Engineer: The target is large ribosomal subunit protein uL24 from a Legionellales bacterium.

Target sequence: MAMNKIQKSDTVVVLAGKEKGKTGVVQKLDGDYAVVEGLNMLTHYVKRDQQRGTEGALKKMEAPIHLSNLAYYDTKEKKPVKIGFKVLSDGAKIRYNKRTKKEVGK

Starting minibinder: SFDELKRRAVEAQRRLAASQGRTLSDAEARAILSAEDPMELLQIAGHIGLLHMGGRSDAPEFRRFMRDLFRILGKDPSEMGPFIHILAMVARQ

Predicted starting complex, target first:
Amino acid sequence: MAMNKIQKSDTVVVLAGKEKGKTGVVQKLDGDYAVVEGLNMLTHYVKRDQQRGTEGALKKMEAPIHLSNLAYYDTKEKKPVKIGFKVLSDGAKIRYNKRTKKEVGK
Amino acid sequence: SFDELKRRAVEAQRRLAASQGRTLSDAEARAILSAEDPMELLQIAGHIGLLHMGGRSDAPEFRRFMRDLFRILGKDPSEMGPFIHILAMVARQ
Repeated sequence: MAMNKIQKSDTVVVLAGKEKGKTGVVQKLDGDYAVVEGLNMLTHYVKRDQQRGTEGALKKMEAPIHLSNLAYYDTKEKKPVKIGFKVLSDGAKIRYNKRTKKEVGK
Repeated sequence: SFDELKRRAVEAQRRLAASQGRTLSDAEARAILSAEDPMELLQIAGHIGLLHMGGRSDAPEFRRFMRDLFRILGKDPSEMGPFIHILAMVARQ
């Protein structure tokens, strides 16, 4: 199966760790990790850029969270959901909420 | 004291930079010394160290440097590998 349960722009909830229970929107995926807006903030150093005239500085940014620690979050039901896959008659592959049977991520 | 641990981290950082023919800048040293807790120190010093290594997070010199940081801070060494993995991912943006 080439389709991920969690995709860019999904709302997800963190299942474990210091961010447990918090939700956010997936900004990007990188392998088995997702970067979630506003969550898992780390301090990093941005090096000096002489061409732009910027000095080195500390910046906060979202660090990746392993997908095993994230679940798709239904913002209407305010619950995490279990995701299923099915192939429509036209060959399109969709994700659906297994409890409600409704397609997600539209 | 935590201030002393930060100064030891700067010393380790200078050794890493020198091993790569580089010099730790005043801005980089100030950033390390500005850390407010051990995790922030690891984040800042780890990222600066990775910059000095040109992103080579698997290099023995970088791994030794990170091990030294974990030892200075009394952190569990089993956490180093996962931390370096995240650090490298953040550095890639």

All structures and binding effects here come from computation, not measurement.

The first step is I86T, in binder helix 5, where isoleucine rests against the target's Y33 and P64. What happens?

Analyst: It is predicted to bind worse, with no reliable placement on the target. Threonine is smaller and more polar, so it probably covers those two rings less well.

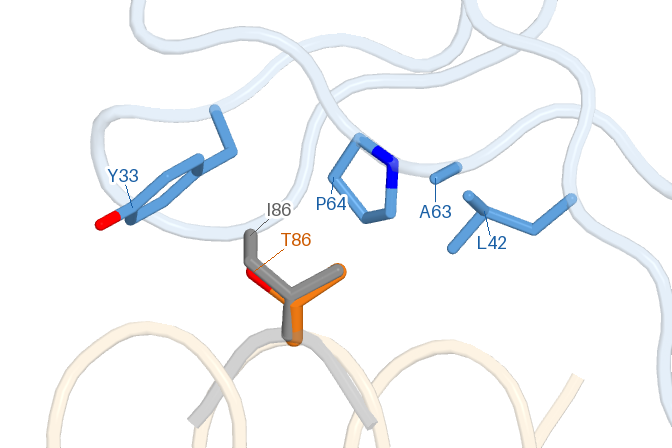
I86T beside target Y33, L42, A63 and P64, with the old side chain gray, the new one orange and target residues blue. Throughout, dashed lines are the polar contacts of just the one model drawn; the text goes by what most predictions agree on, which may be fewer bonds.

Engineer: Next come Q43L, I48V and V90K. Binder Q43 touches target L42 and hydrogen-bonds to the target's T43 backbone, I48 meets target Y45, and V90 sits among target L42, H44, M61 and A63.

Analyst: The variant is far less likely to bind, by the model, and has no dependable pose. Lysine may bury a charge in a largely nonpolar patch, and leucine cannot make glutamine's hydrogen bond, but the effects are not separated.

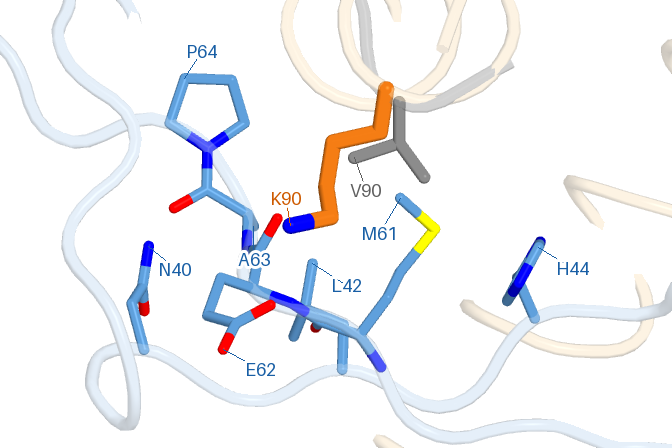
V90K, laid onto the parent's pose, near target L42, H44, M61 and A63.

Engineer: What about I48F, L51W, H85V and I86E? Binder I48 and L51 lie against target Y45, with L51 also reaching target K47. H85 and I86 share target Y33, and I86 also meets P64.

Analyst: Together they are expected to hurt badly, and the placement is uncertain. The larger rings could crowd Y45, or glutamate could be a poor neighbor for proline.

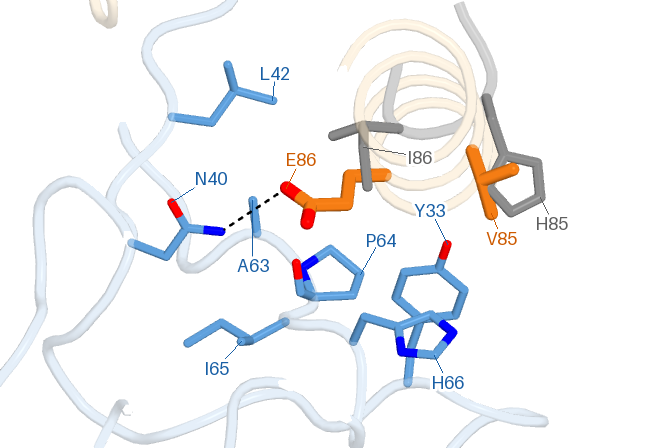
I86E and H85V near target Y33, P64 and H66.

Engineer: Now A31L, E40S, Q43T and V90Y. Binder A31 touches target Y45 and L58, E40 and Q43 hydrogen-bond to target T43, and V90 occupies its nonpolar patch.

Analyst: Predicted binding is much worse, without a trustworthy pose. Two small side chains grow and two hydrogen-bonding ones shorten, so crowding and lost reach are both plausible.

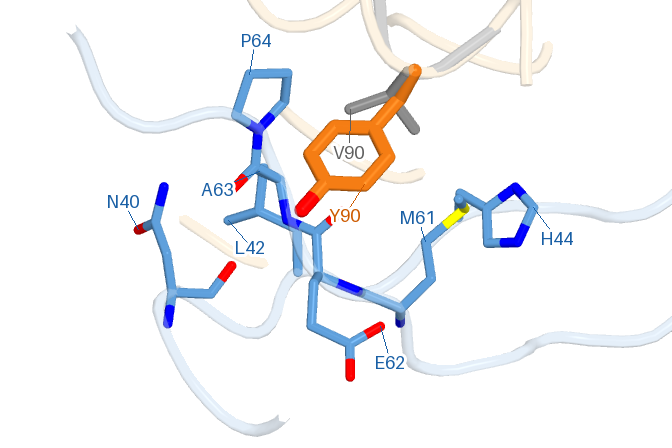
V90Y, laid onto the parent's pose, near target L42, H44, M61 and A63.

Engineer: And A31V alone, at that helix 2 contact with target Y45 and L58?

Analyst: It is predicted to be harmful, and the model cannot place it confidently. There may be little room for anything larger than alanine.

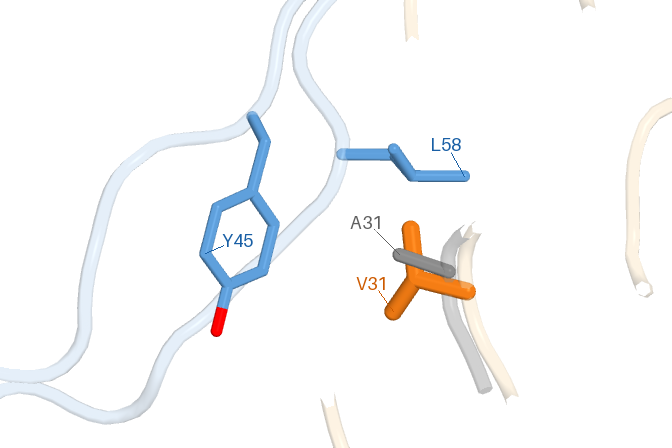
A31V beside target Y45 and L58.

Engineer: M89F changes a helix 5 methionine lying across target D30, Y33 and P64. How does it fare?

Analyst: It is less likely to bind, by the model. No convincing pose emerges, but a rigid ring may not follow this surface as flexible methionine does.

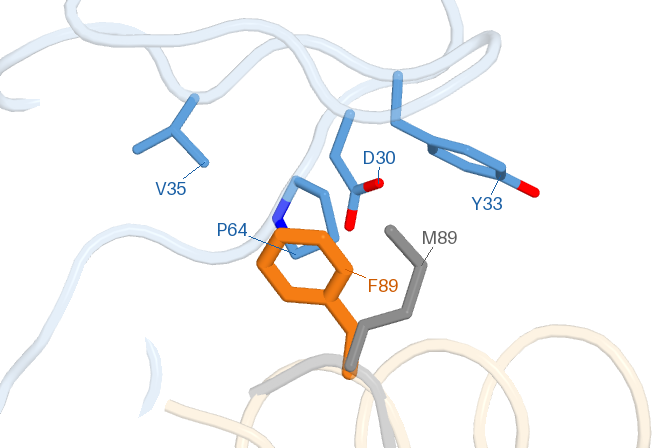
M89F near target D30, Y33, V35 and P64.

Engineer: Q93Y replaces the binder's C-terminal glutamine, which only grazes target K28 and M61.

Analyst: That is predicted to bind better. Tyrosine settles against target K28, V35 and M61 and hydrogen-bonds to target D30. Its ring probably supplies the missing nonpolar cover, while its hydroxyl suits the acidic neighbor. This becomes the parent.

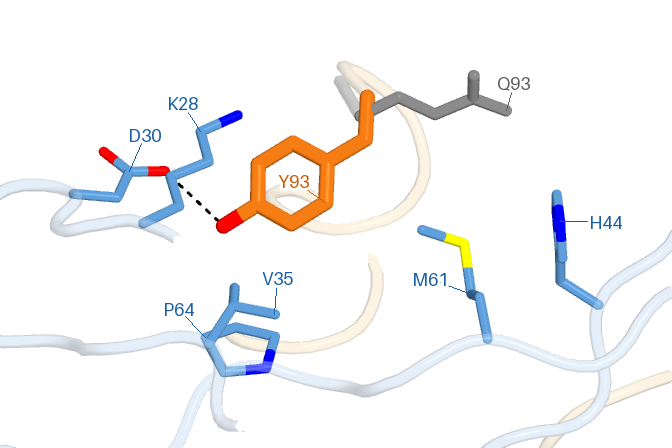
Q93Y with target K28, D30, V35 and M61.

Engineer: What of R22Q, P82E and L87I? None of these binder residues keeps a lasting contact with the target.

Analyst: The set is expected to help and is carried forward. E82 hydrogen-bonds to target Y33, and binder H47 gains a hydrogen bond to target H44. Q22 and I87 still make no regular contact. Glutamate can accept a bond from a tyrosine hydroxyl, a plausible contribution, though the gain belongs to all three together.

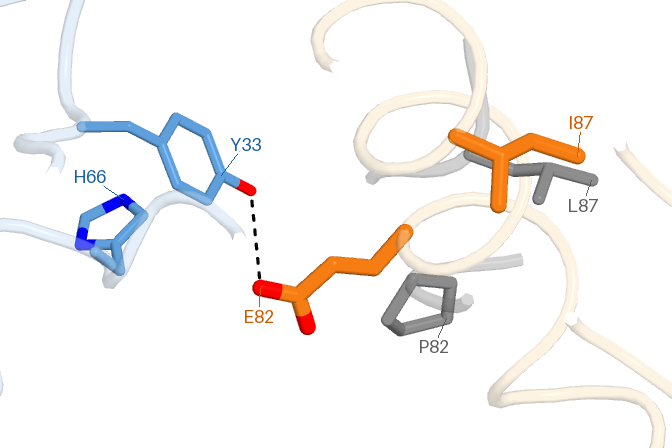
P82E and L87I with target Y33 and H66.

Engineer: Then G81E, at a helix 5 glycine with no consistent target contact?

Analyst: It is predicted to be harmless but no help. Glutamate finds no partner either, which probably explains it. The parent stays.

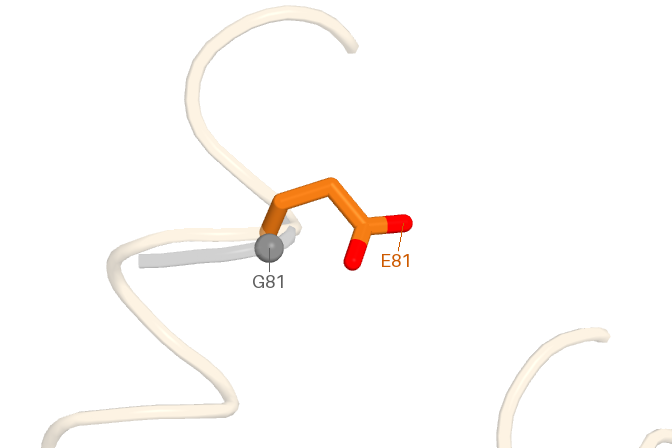
G81E, with no target residue close enough to draw.

Engineer: Consider I44L, L51F, E82Q and I86L. Binder I44 touches target T43 and L58, L51 meets target Y45 and K47, E82 bonds to target Y33, and I86 rests on target P64.

Analyst: These are predicted to be very harmful, leaving no credible pose. Even conservative swaps change shape or charge, and leucine branches differently from isoleucine, but no single culprit can be named.

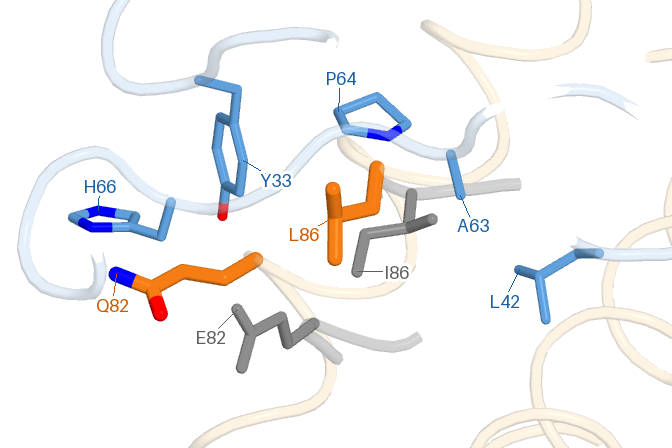
I86L and E82Q near target Y33, P64 and H66.

Engineer: Next are L41A, H47L, L51E and H85R. Binder L41 has no steady contact, H47 touches and hydrogen-bonds to target H44, L51 lies against target Y45 and K47, and H85 against target Y33.

Analyst: This combination is more likely to bind, by the model, and becomes the parent. E51 forms a salt bridge with target K47, L47 touches target H44 without the hydrogen bond, and A41 stays out of contact. R85 only brushes target Y33, which E82 now leans on. Binder A31 loses target L58, and V90 loses target H44. The charge pair is an appealing explanation, but it is not isolated.

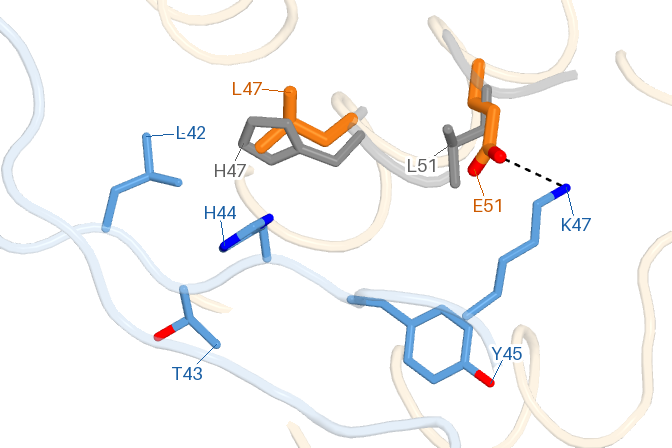
H47L and L51E with target H44, Y45 and K47.

Engineer: How about S34Y, E51N and Y93D? Binder S34 skims target L58, E51 pairs with target K47, and Y93 covers target K28, V35 and M61 while bonding to D30.

Analyst: They are expected to hurt greatly. Y34 still only skims L58, N51 loses the salt bridge, and D93 trades the tyrosine's contacts for a salt bridge with K28. Binder I86 also loses target P64, and V90 loses target A63. The new charge pair apparently cannot offset all that.

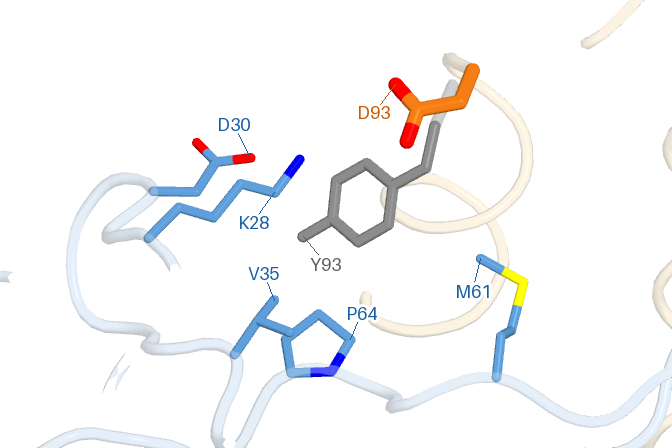
Y93D near target K28, D30, V35 and M61.

Engineer: Now A31K, E51D and I86L, where the parent's residues meet target Y45, K47 and P64, respectively.

Analyst: The variant is predicted to bind far worse, with its position unresolved. Lysine may overfill the alanine site, as valine seemed to, though aspartate's shorter reach or leucine's shape could also matter.

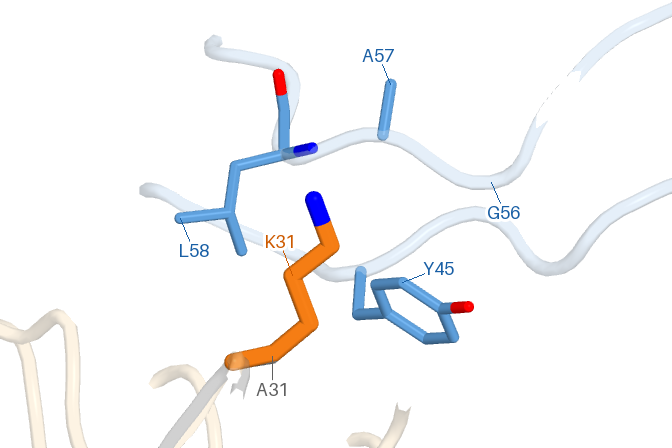
A31K, laid onto the parent's pose, near target Y45 and L58.

Engineer: What do A27F, S34F and Q43L do? Binder A27 and S34 lightly touch target Y45 and L58, respectively. Q43 contacts target L42 and bonds to the T43 backbone.

Analyst: They make binding much less likely, by the model. F27 gains target Y45, G56 and A57, while F34 has no stable contact. L43 keeps L42 but loses the hydrogen bond. Binder A31 shifts from target Y45 to L58, and V90 from target M61 to H44. The lost bond or this reseating may outweigh the added packing.

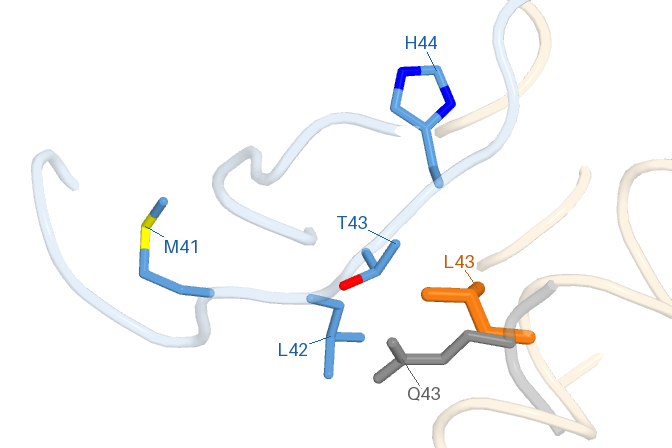
Q43L with target M41, L42, T43 and H44.

Engineer: Take E40R, Q43F, I86F and R92T. Binder E40 and Q43 bond to target T43, I86 touches target P64, and R92 forms a salt bridge with target D30.

Analyst: The group is predicted to be severely harmful, and no pose is reliable. It reverses a charge, removes the groups behind two polar links and adds bulk at P64. Any of these could contribute.

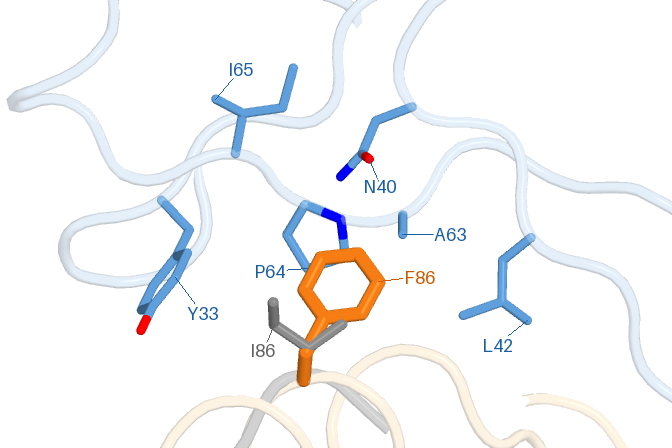
I86F, laid onto the parent's pose, near target Y33, L42 and P64.

Engineer: And E40Y, E51D and Y93R? Binder E40 bonds to target T43, E51 pairs with target K47, and Y93 spans target K28, D30, V35 and M61.

Analyst: Binding is expected to suffer heavily, and the model finds no firm placement. Arginine might be repelled by K28, while both glutamate replacements could disrupt polar links.

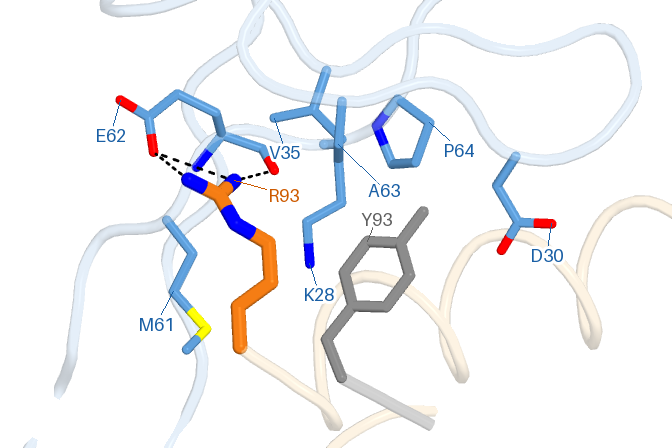
Y93R near target K28, D30, V35 and M61.

Engineer: What does G81E do on this parent, where the glycine still has no regular target contact?

Analyst: Predicted binding is about the same. Glutamate again engages nothing, and the mutation is not kept.

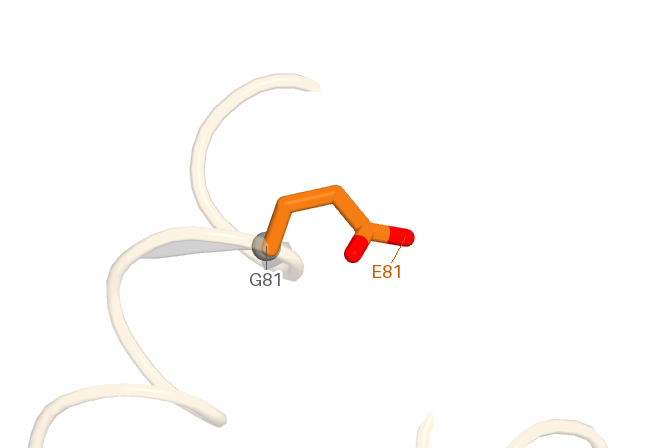
G81E, with no target residue within drawing range.

Engineer: And A59S, at a binder loop residue with no sustained target contact?

Analyst: It is predicted to be neutral, presumably because serine also stays off the interface. The parent is unchanged.

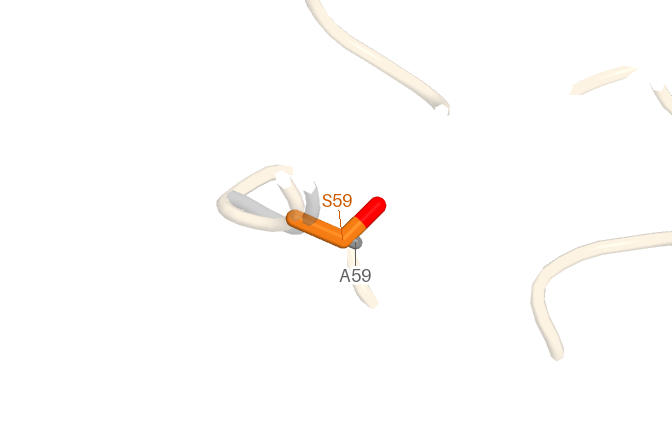
A59S, with no target residue near enough to show.

Engineer: Which design comes out best?

Analyst: The one carrying R22Q, L41A, H47L, L51E, P82E, H85R, L87I and Q93Y. It is predicted to bind far better than the start, with a confidently modelled interface.

Final sequence: SFDELKRRAVEAQRRLAASQGQTLSDAEARAILSAEDPMEALQIAGLIGLEHMGGRSDAPEFRRFMRDLFRILGKDPSEMGEFIRIIAMVARY

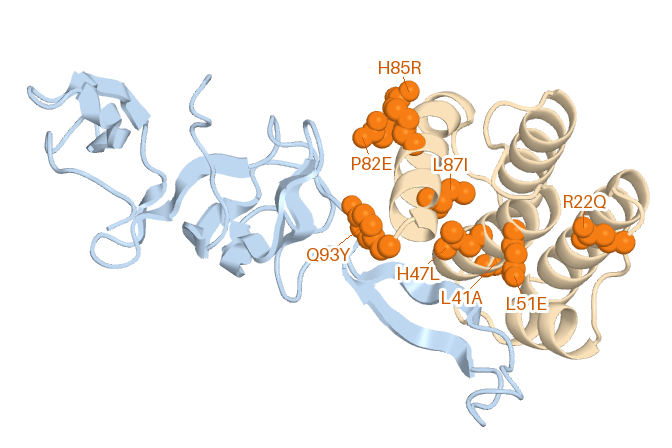
The final complex, with the target pale blue, the binder pale orange and side chains that differ from the start as orange spheres.

Engineer: So what does this target want from a binder?

Analyst: The predictions favor closely fitted nonpolar contacts bordered by polar partners. Single mutations give the clearest evidence: binder Y93 to cover target K28, V35 and M61 and bond to D30, small A31 against target Y45, and I86 and flexible M89 at target P64.

Support for the rest comes from contacts and grouped mutations. Binder E28 and I48 flank target Y45, I44 meets target T43 and L58, L47 meets target H44, and compact V90 fits target L42, M61 and A63. Binder E40 and Q43 hydrogen-bond to target T43, and E82 to target Y33. E51 pairs with target K47, and R92 with target D30.

The predictions argue against enlarging binder position 31, threonine at 86 and phenylalanine at 89. More tentatively, they discourage charge at 86, 90 or 93, extra bulk at 86 or 90, and giving up the polar links. The mutations at 59 and 81, outside the interface, offer no predicted gain.